# Designing a nanobody against a bacterial DUF7718 domain-containing protein

Target sequence: MKFVVQLEVWVKEHWHPAIRYDTAHGFAHCDILHYGGKVEKVRMPALDYKEALTYADEDLEQNWQAYRERYMKEVPHDG

Starting nanobody, numbered sequentially like the target: QVQLQESGGGLVQPGGSLRLSCAASGTIVSRIIMGWYRQAPGKERELVASIFIRDLTNYAESVEGRFTISRDNVKNTLYLQMNSLKPEDTAMYYCRDFVTGSWGQGTQVTVSS

Predicted structure:
């Protein structure tokens, strides 16, 4: 089973991914995405994809507000 | 207000061992993804070990089999056990909370013959 699970935030009239779990390169991995395009890649351990999906769901269920807050702090504003 | 404090670095001969610690406050180490990075002079920071919830771990190829990442949930502390150290392991070592993006201040590891 292949998957993509991501948290998106609304910035300047577009949805932007802030964190993404996916299997795009033949293994499960976690990308931490930053405003402005920088991506931090965190390779997941060698899990079957069902287990990796369960981890992704649990991480986002527990931590989505902190991921959003981190991303939103990176967005420039006048103030 | 996550704060991360590294310790345990030092000077060691090749083949030696060190254990790095990262004491955390403002977060719970068992609930987040954390990791250890290192930065050698003139190089970019590189991830050497990461730990996911439920203690699943991953390592850079250059350290696999020699380094072990772990955590103590009672002490709220992340560890890096470094064995069979080589001169190329010389670097400033940093812990990181991947959820908030917070960094520690770093602890120096120097491996010299």

All structures and outcomes here are a model's predictions, plausible but untested by experiment.

## CDR3 and CDR2 against the target's helices and strands

We begin with V99->Y in the nanobody's CDR3, where valine rests against the target's helical residues N63, A66 and Y67. The variant is predicted to bind worse than the starting design. The model cannot place it reliably, so we can only suspect that tyrosine is too large here.

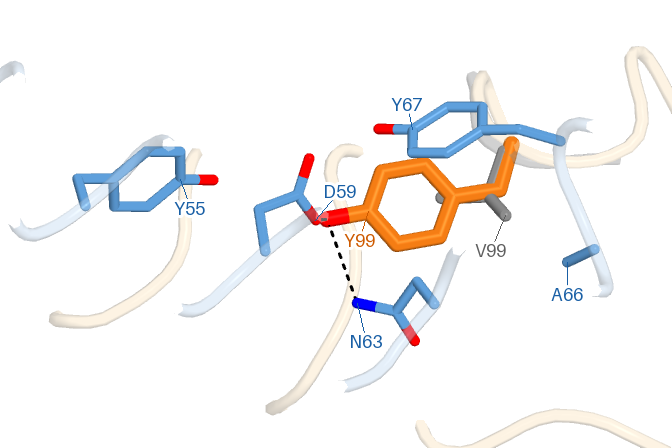
V99->Y near target N63, A66 and Y67, with the old side chain gray, the new one orange and target residues blue. Only one of the repeated predictions is pictured each time, with dashes for its possible hydrogen bonds; the discussion ignores those that don't recur across predictions.

Next comes F52->W/F98->L. In CDR2, F52 lies along target V42, R43, M44 and P45, while CDR3's F98 touches target V42. Predicted affinity is higher, and this variant becomes the current lead. Tryptophan gives up target R43 but adds Y21, C30 and Y55, and leucine still meets V42. The larger ring plausibly fills the space between strands and helix, though the two mutations are not tested separately.

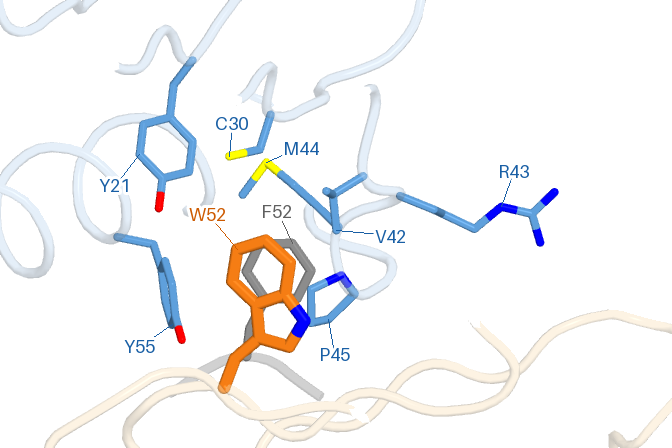
F52->W among target Y21, C30, V42, M44, P45 and Y55.

L56->G removes a CDR2 side chain that contacts target P45, L47 and Y55. The result is predicted to bind much more tightly, so we carry it forward as the current lead. The glycine backbone hydrogen-bonds to target Y55, and binder L98 now reaches target I32. Glycine's small size and flexibility probably let the loop settle into a better fit.

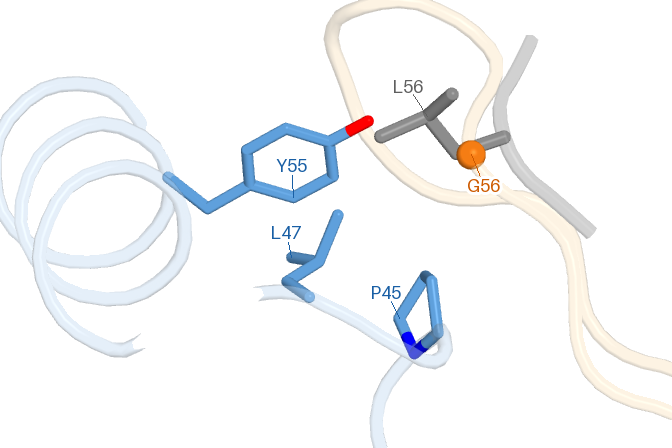
L56->G beside target P45, L47 and Y55.

## CDR1, CDR3 and the region around target Y67

In I33->L/R96->Y, CDR1's I33 only grazes target Y21, D59 and Y67, whereas CDR3's R96 forms a salt bridge with target E40. Predicted affinity is much lower than the current lead's. Leucine remains peripheral, and tyrosine hardly reaches E40. Losing the charge pair is the likeliest cause, although the hydrogen bond from binder G56 also disappears.

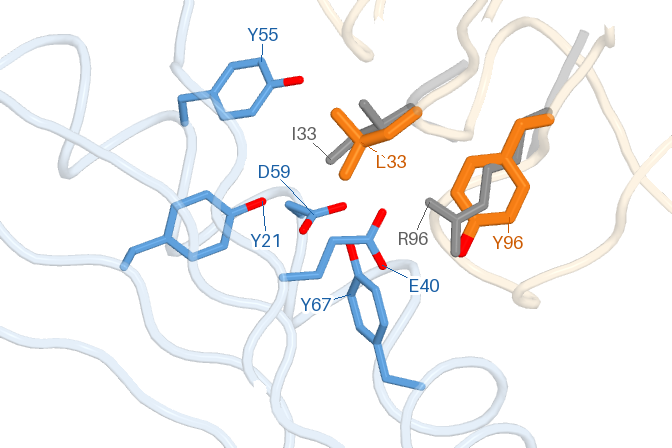
I33->L/R96->Y with target Y21, E40, D59 and Y67.

I33->H/L98->N changes the same lightly engaged isoleucine, along with the leucine lying on target I32 and V42. This pair is predicted to bind more weakly. Histidine hydrogen-bonds to target Y67, and the backbone of binder N98 to target R70. Those bonds may not repay the lost hydrophobic contact, especially as binder R96 now sits near the like-charged R70.

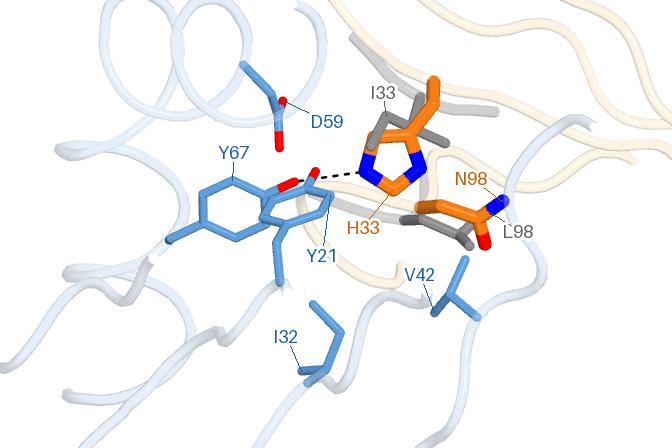
I33->H/L98->N near target I32, V42 and Y67.

With V99->N, we return to the valine against target N63, A66 and Y67. The variant is predicted to bind much worse. Asparagine gains hydrogen bonds to target D59 and Y67 but leaves A66, while binder G56 loses its hydrogen bond and L98 its contact with target I32. A polar group must shed water to enter an interface, and here the new bonds apparently fail to cover that cost.

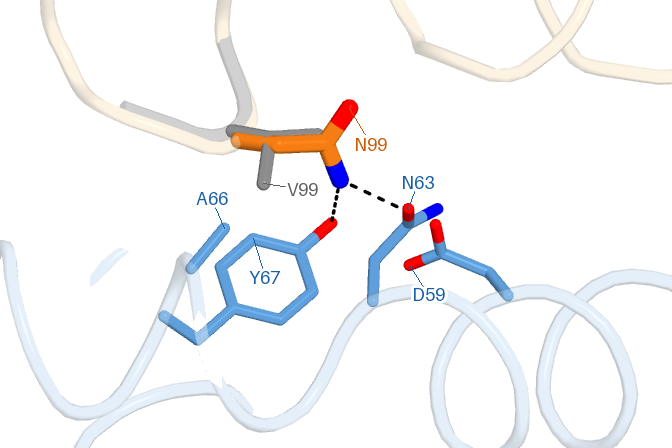
V99->N with target D59, N63, A66 and Y67.

## CDR2 and its neighbors along the helix bearing target Y55

I33->Q/I53->F replaces the peripheral CDR1 isoleucine and a CDR2 isoleucine that leans on target E58 and D59. Predicted affinity is lower. Glutamine hydrogen-bonds to target Y55 and Y67, and phenylalanine adds contact with Y55. However, binder G56, N58 and L98 each lose an interaction, suggesting that the new residues disturb the surrounding fit.

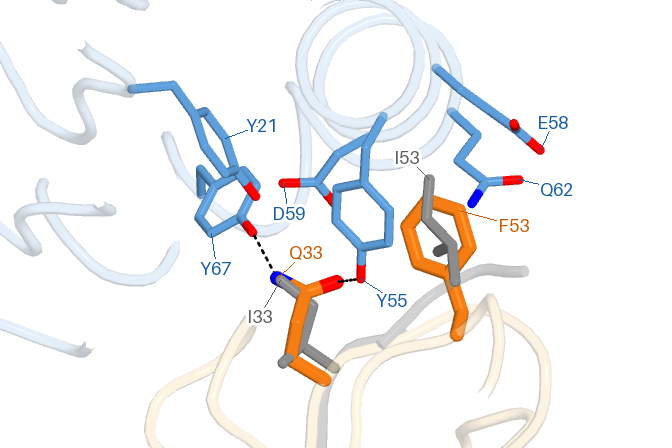
I33->Q/I53->F near target Y55, E58, D59 and Y67.

Now take I53->G/G56->S, which alters that contact with target E58 and D59 and the glycine bonded to target Y55. The variant is predicted to bind far more weakly. Binder G53 scarcely reaches the helix, and S56 touches target P45 without the Y55 bond. Both changes plausibly loosen the loop's hold.

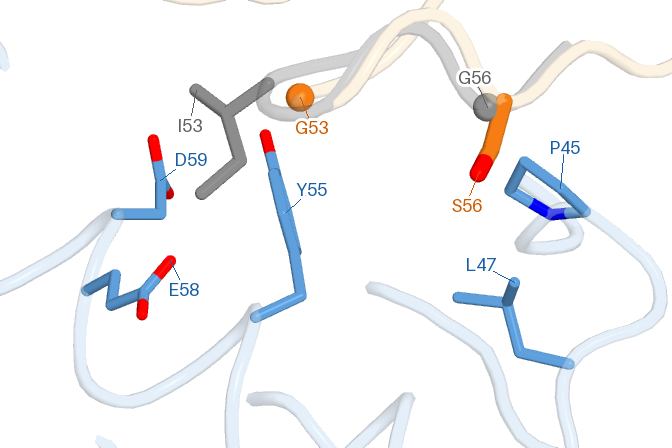
I53->G/G56->S beside target P45, Y55, E58 and D59.

G56->I/V99->T pairs a change at the same glycine with one at the valine on target N63, A66 and Y67. Here predicted affinity is much lower. Isoleucine trades the Y55 hydrogen bond for the contacts leucine once made with target P45, L47 and Y55, and threonine loses A66. The earlier single mutations suggest that both bulk at binder position 56 and polarity at 99 could hurt.

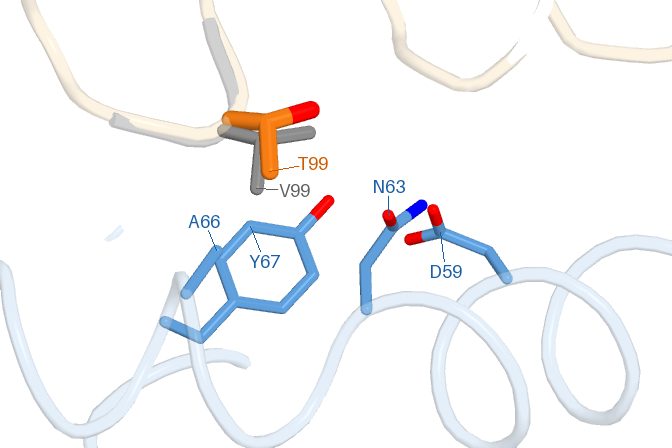
V99->T near target N63, A66 and Y67.

In I32->V/I53->N, the binder's own I32, in CDR1, just brushes target N63, and I53 rests on target E58 and D59. This variant is predicted to bind better and takes over as the current lead. Valine stays marginal, while asparagine hydrogen-bonds to the backbone of target Y55 and keeps contact with D59. A neutral amide seems suited to this acidic stretch of helix, though the valine may contribute too.

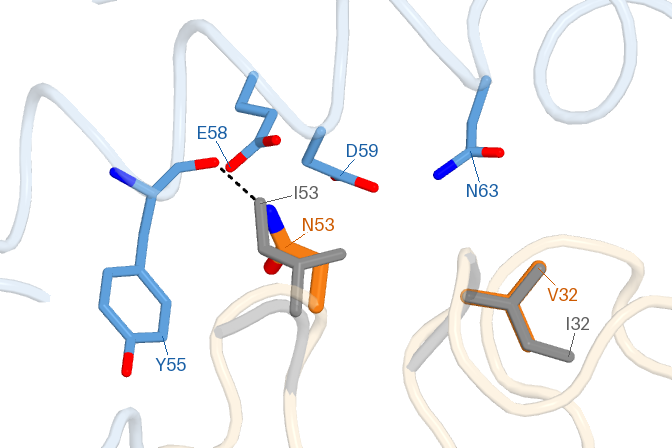
I32->V/I53->N with target Y55, E58, D59 and N63.

## The hydrophobic surface around target V42

I33->Y/L98->M enlarges the lightly engaged CDR1 residue and replaces the leucine on target I32 and V42. Against the current lead, predicted affinity is far lower. Both new side chains touch target V42, but the I32 contact goes, and binder N53 and R54 lose some contact with the helix. Crowding around V42 may be shifting the nanobody.

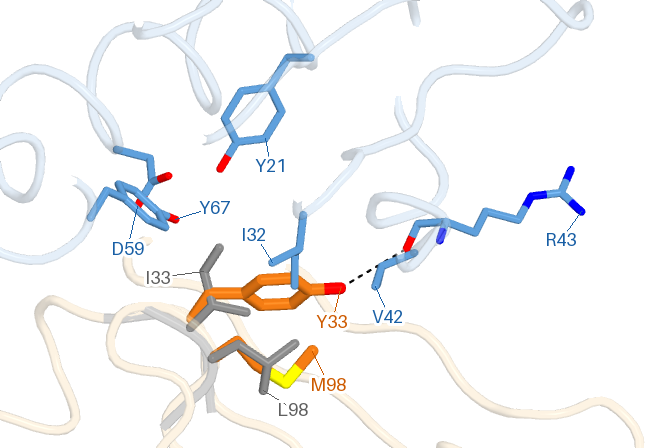
I33->Y/L98->M around target I32 and V42.

W52->M/R54->F changes two well-connected CDR2 residues. W52 spans target Y21, C30, V42, M44, P45 and Y55, while R54 lies along target T54 and Y55 and forms a salt bridge with E58. The pair is predicted to bind much worse. Methionine retains only Y55, and phenylalanine turns toward target P45 and L47. Either the lost aromatic surface or the lost charge pair could account for it.

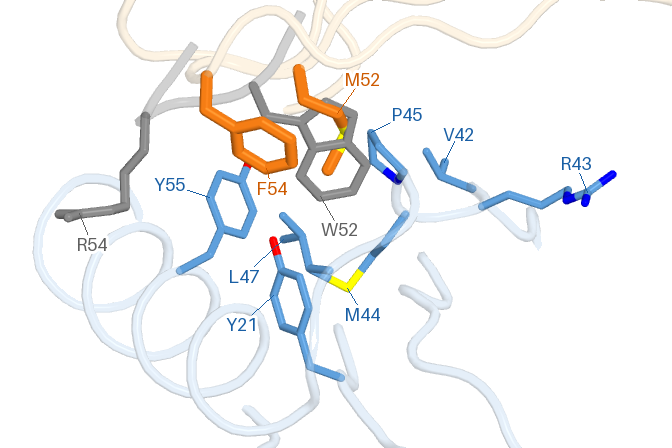
W52->M/R54->F near target Y21, V42, P45, L47 and Y55.

## Polar contacts and the edges of the loops

N53->D puts a negative charge on the residue that bonds to the backbone of target Y55 and touches D59. Predicted affinity is much lower. Aspartate bonds to Y55 only through its own backbone, and neighboring binder R54 loses several contacts. The likely reason is that a carboxylate cannot donate the amide's hydrogen bond and is repelled by target E58 and D59.

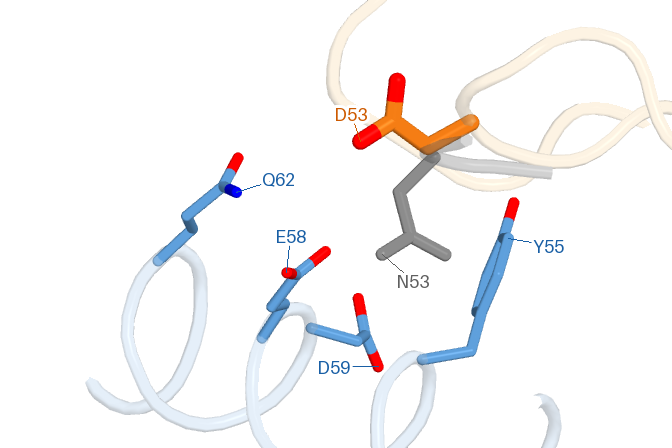
N53->D beside target Y55, E58 and D59.

N53->I/T100->Y restores isoleucine at that site and replaces a CDR3 threonine that skims target A66 and R70. The variant is predicted to bind more weakly. Isoleucine lies against target Y55, E58 and D59, and tyrosine against A66, but the bond to the target backbone goes and binder R54 again loses contacts. This supports a role for asparagine in positioning the loop, without isolating it.

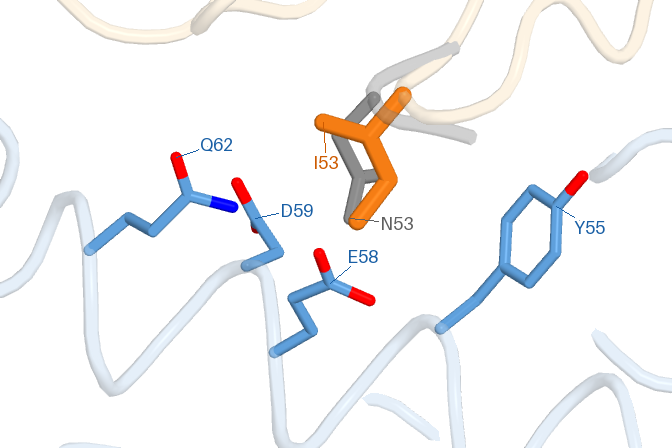
N53->I beside target Y55, E58 and D59.

Consider D55->K/L98->R. The binder's D55, in CDR2, makes only glancing contact with target Y55, and L98 covers target I32 and V42. This combination is predicted to bind far worse. No reliable bound arrangement emerges, so contacts cannot tell us why, though arginine would be an awkward partner for those hydrophobic residues.

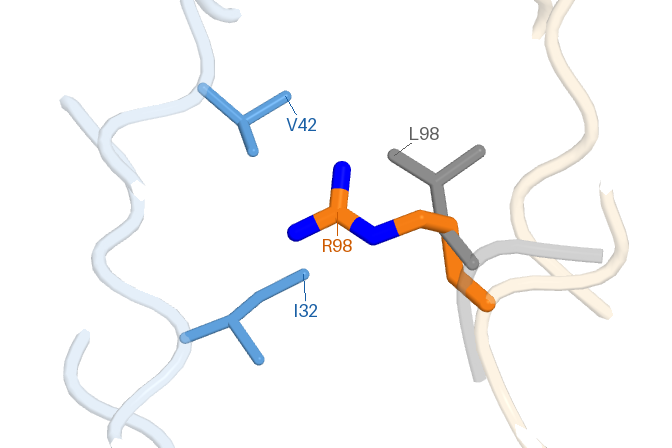
L98->R near target I32 and V42, with the variant superimposed on the current lead's pose.

T57->G removes a CDR2 side chain at the fringe of target P45 and A46. Its predicted affinity is much lower. Glycine makes no lasting contact, and binder N53 loses both its bond to the target backbone and its contact with D59. Threonine probably helps shape the loop, which a second consecutive glycine may leave too flexible.

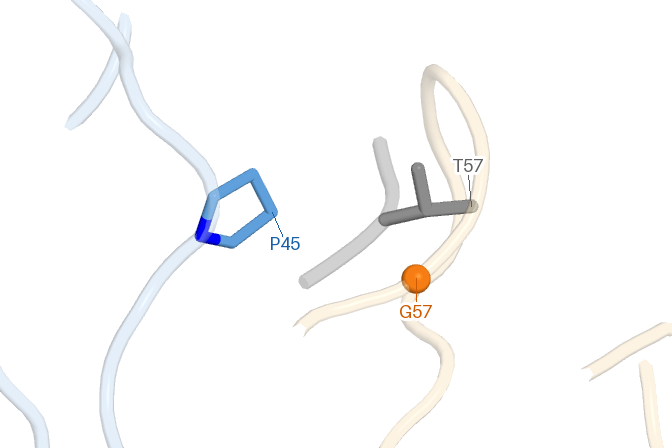
T57->G near target P45.

## The CDR2 turn beside target P45 and L47

G56->D/G101->L gives side chains to two glycines, one bonded to target Y55 and the other, in CDR3, just within reach of target R70. The variant is predicted to bind much more weakly. Aspartate touches target P45 and hydrogen-bonds to Y55, and leucine meets target I32 and R70. Yet binder N53 and R54 lose interactions, so the added contacts may come at the expense of CDR2's fit.

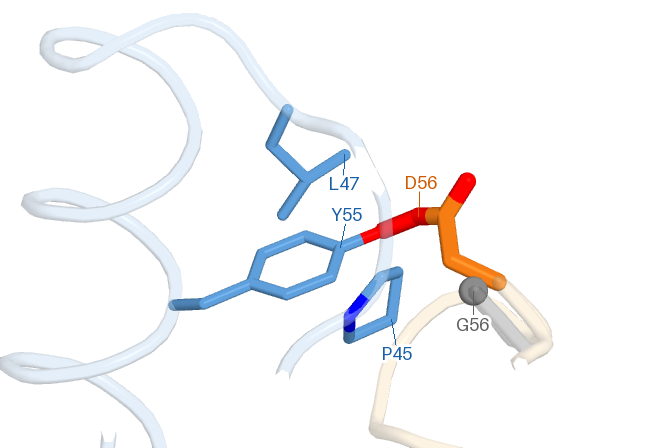
G56->D beside target P45, L47 and Y55.

R54->E/G56->H reverses the charge paired with target E58 and again replaces the glycine bonded to target Y55. Predicted affinity is far lower. Glutamate has no stable contact with the target, and histidine lies against target P45 and L47. Repulsion from E58 and bulk in the turn are both plausible causes.

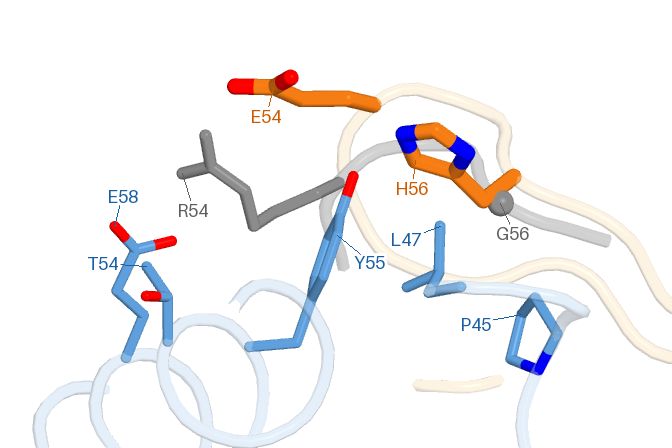
R54->E/G56->H with target P45, L47, T54, Y55 and E58.

D55->I swaps the binder aspartate that grazes target Y55 for a hydrophobic residue. Predicted affinity is essentially unchanged, and we keep the current lead. Isoleucine gains target P45, L47 and Y55, but binder R31 and N53 lose their existing hydrogen bonds and W52 slips off target C30. Even with new bonds from binder Y37 and N53, gains and losses appear to cancel.

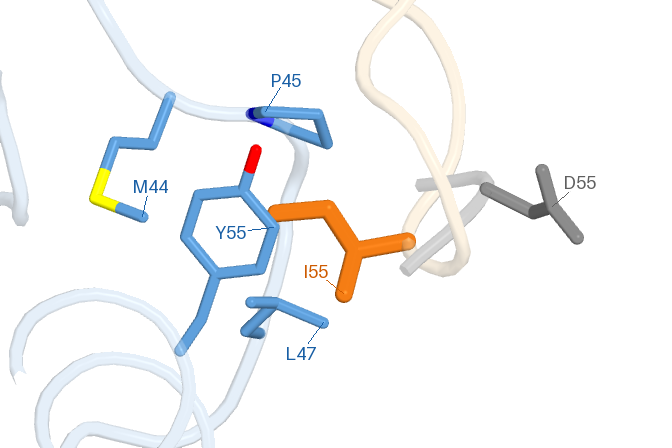
D55->I near target P45, L47 and Y55.

## The interface as a whole

The best design carries I32->V/F52->W/I53->N/L56->G/F98->L. It is predicted to bind much more tightly than the starting nanobody, with a confidently modelled interface.

Final sequence: QVQLQESGGGLVQPGGSLRLSCAASGTIVSRVIMGWYRQAPGKERELVASIWNRDGTNYAESVEGRFTISRDNVKNTLYLQMNSLKPEDTAMYYCRDLVTGSWGQGTQVTVSS

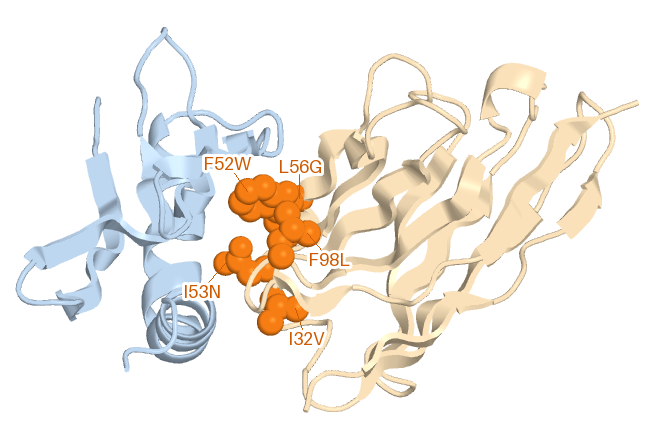
The final complex, with the target pale blue, the nanobody pale orange and side chains that differ from the start as orange spheres.

So what does this target want? The predictions favor a CDR2 fitted closely around target Y55. That means a large aromatic at binder position 52 bridging strands and helix, a neutral amide at 53 bonding to the target backbone, and arginine at 54 paired with target E58. Glycine at 56 and threonine at 57 seem to support this shape. Hydrogen bonds from binder N58 to the backbone of target M44, and from the backbone of binder R31 to target N63, are also present, though neither residue is mutated.

In CDR3, the predictions favor arginine at 96 opposite target E40, leucine at 98 on target I32 and V42, and a small nonpolar valine at 99 against target N63 and Y67.

They argue against negative charge at binder positions 53 and 54, side chains at 56, polar residues at 98 and 99, and bulk at 99. No variant replacing binder I33 improves predicted binding either. Much of this evidence comes from paired mutations, so individual preferences remain tentative. Above all, avoid adding a contact that displaces those the neighboring residues already make.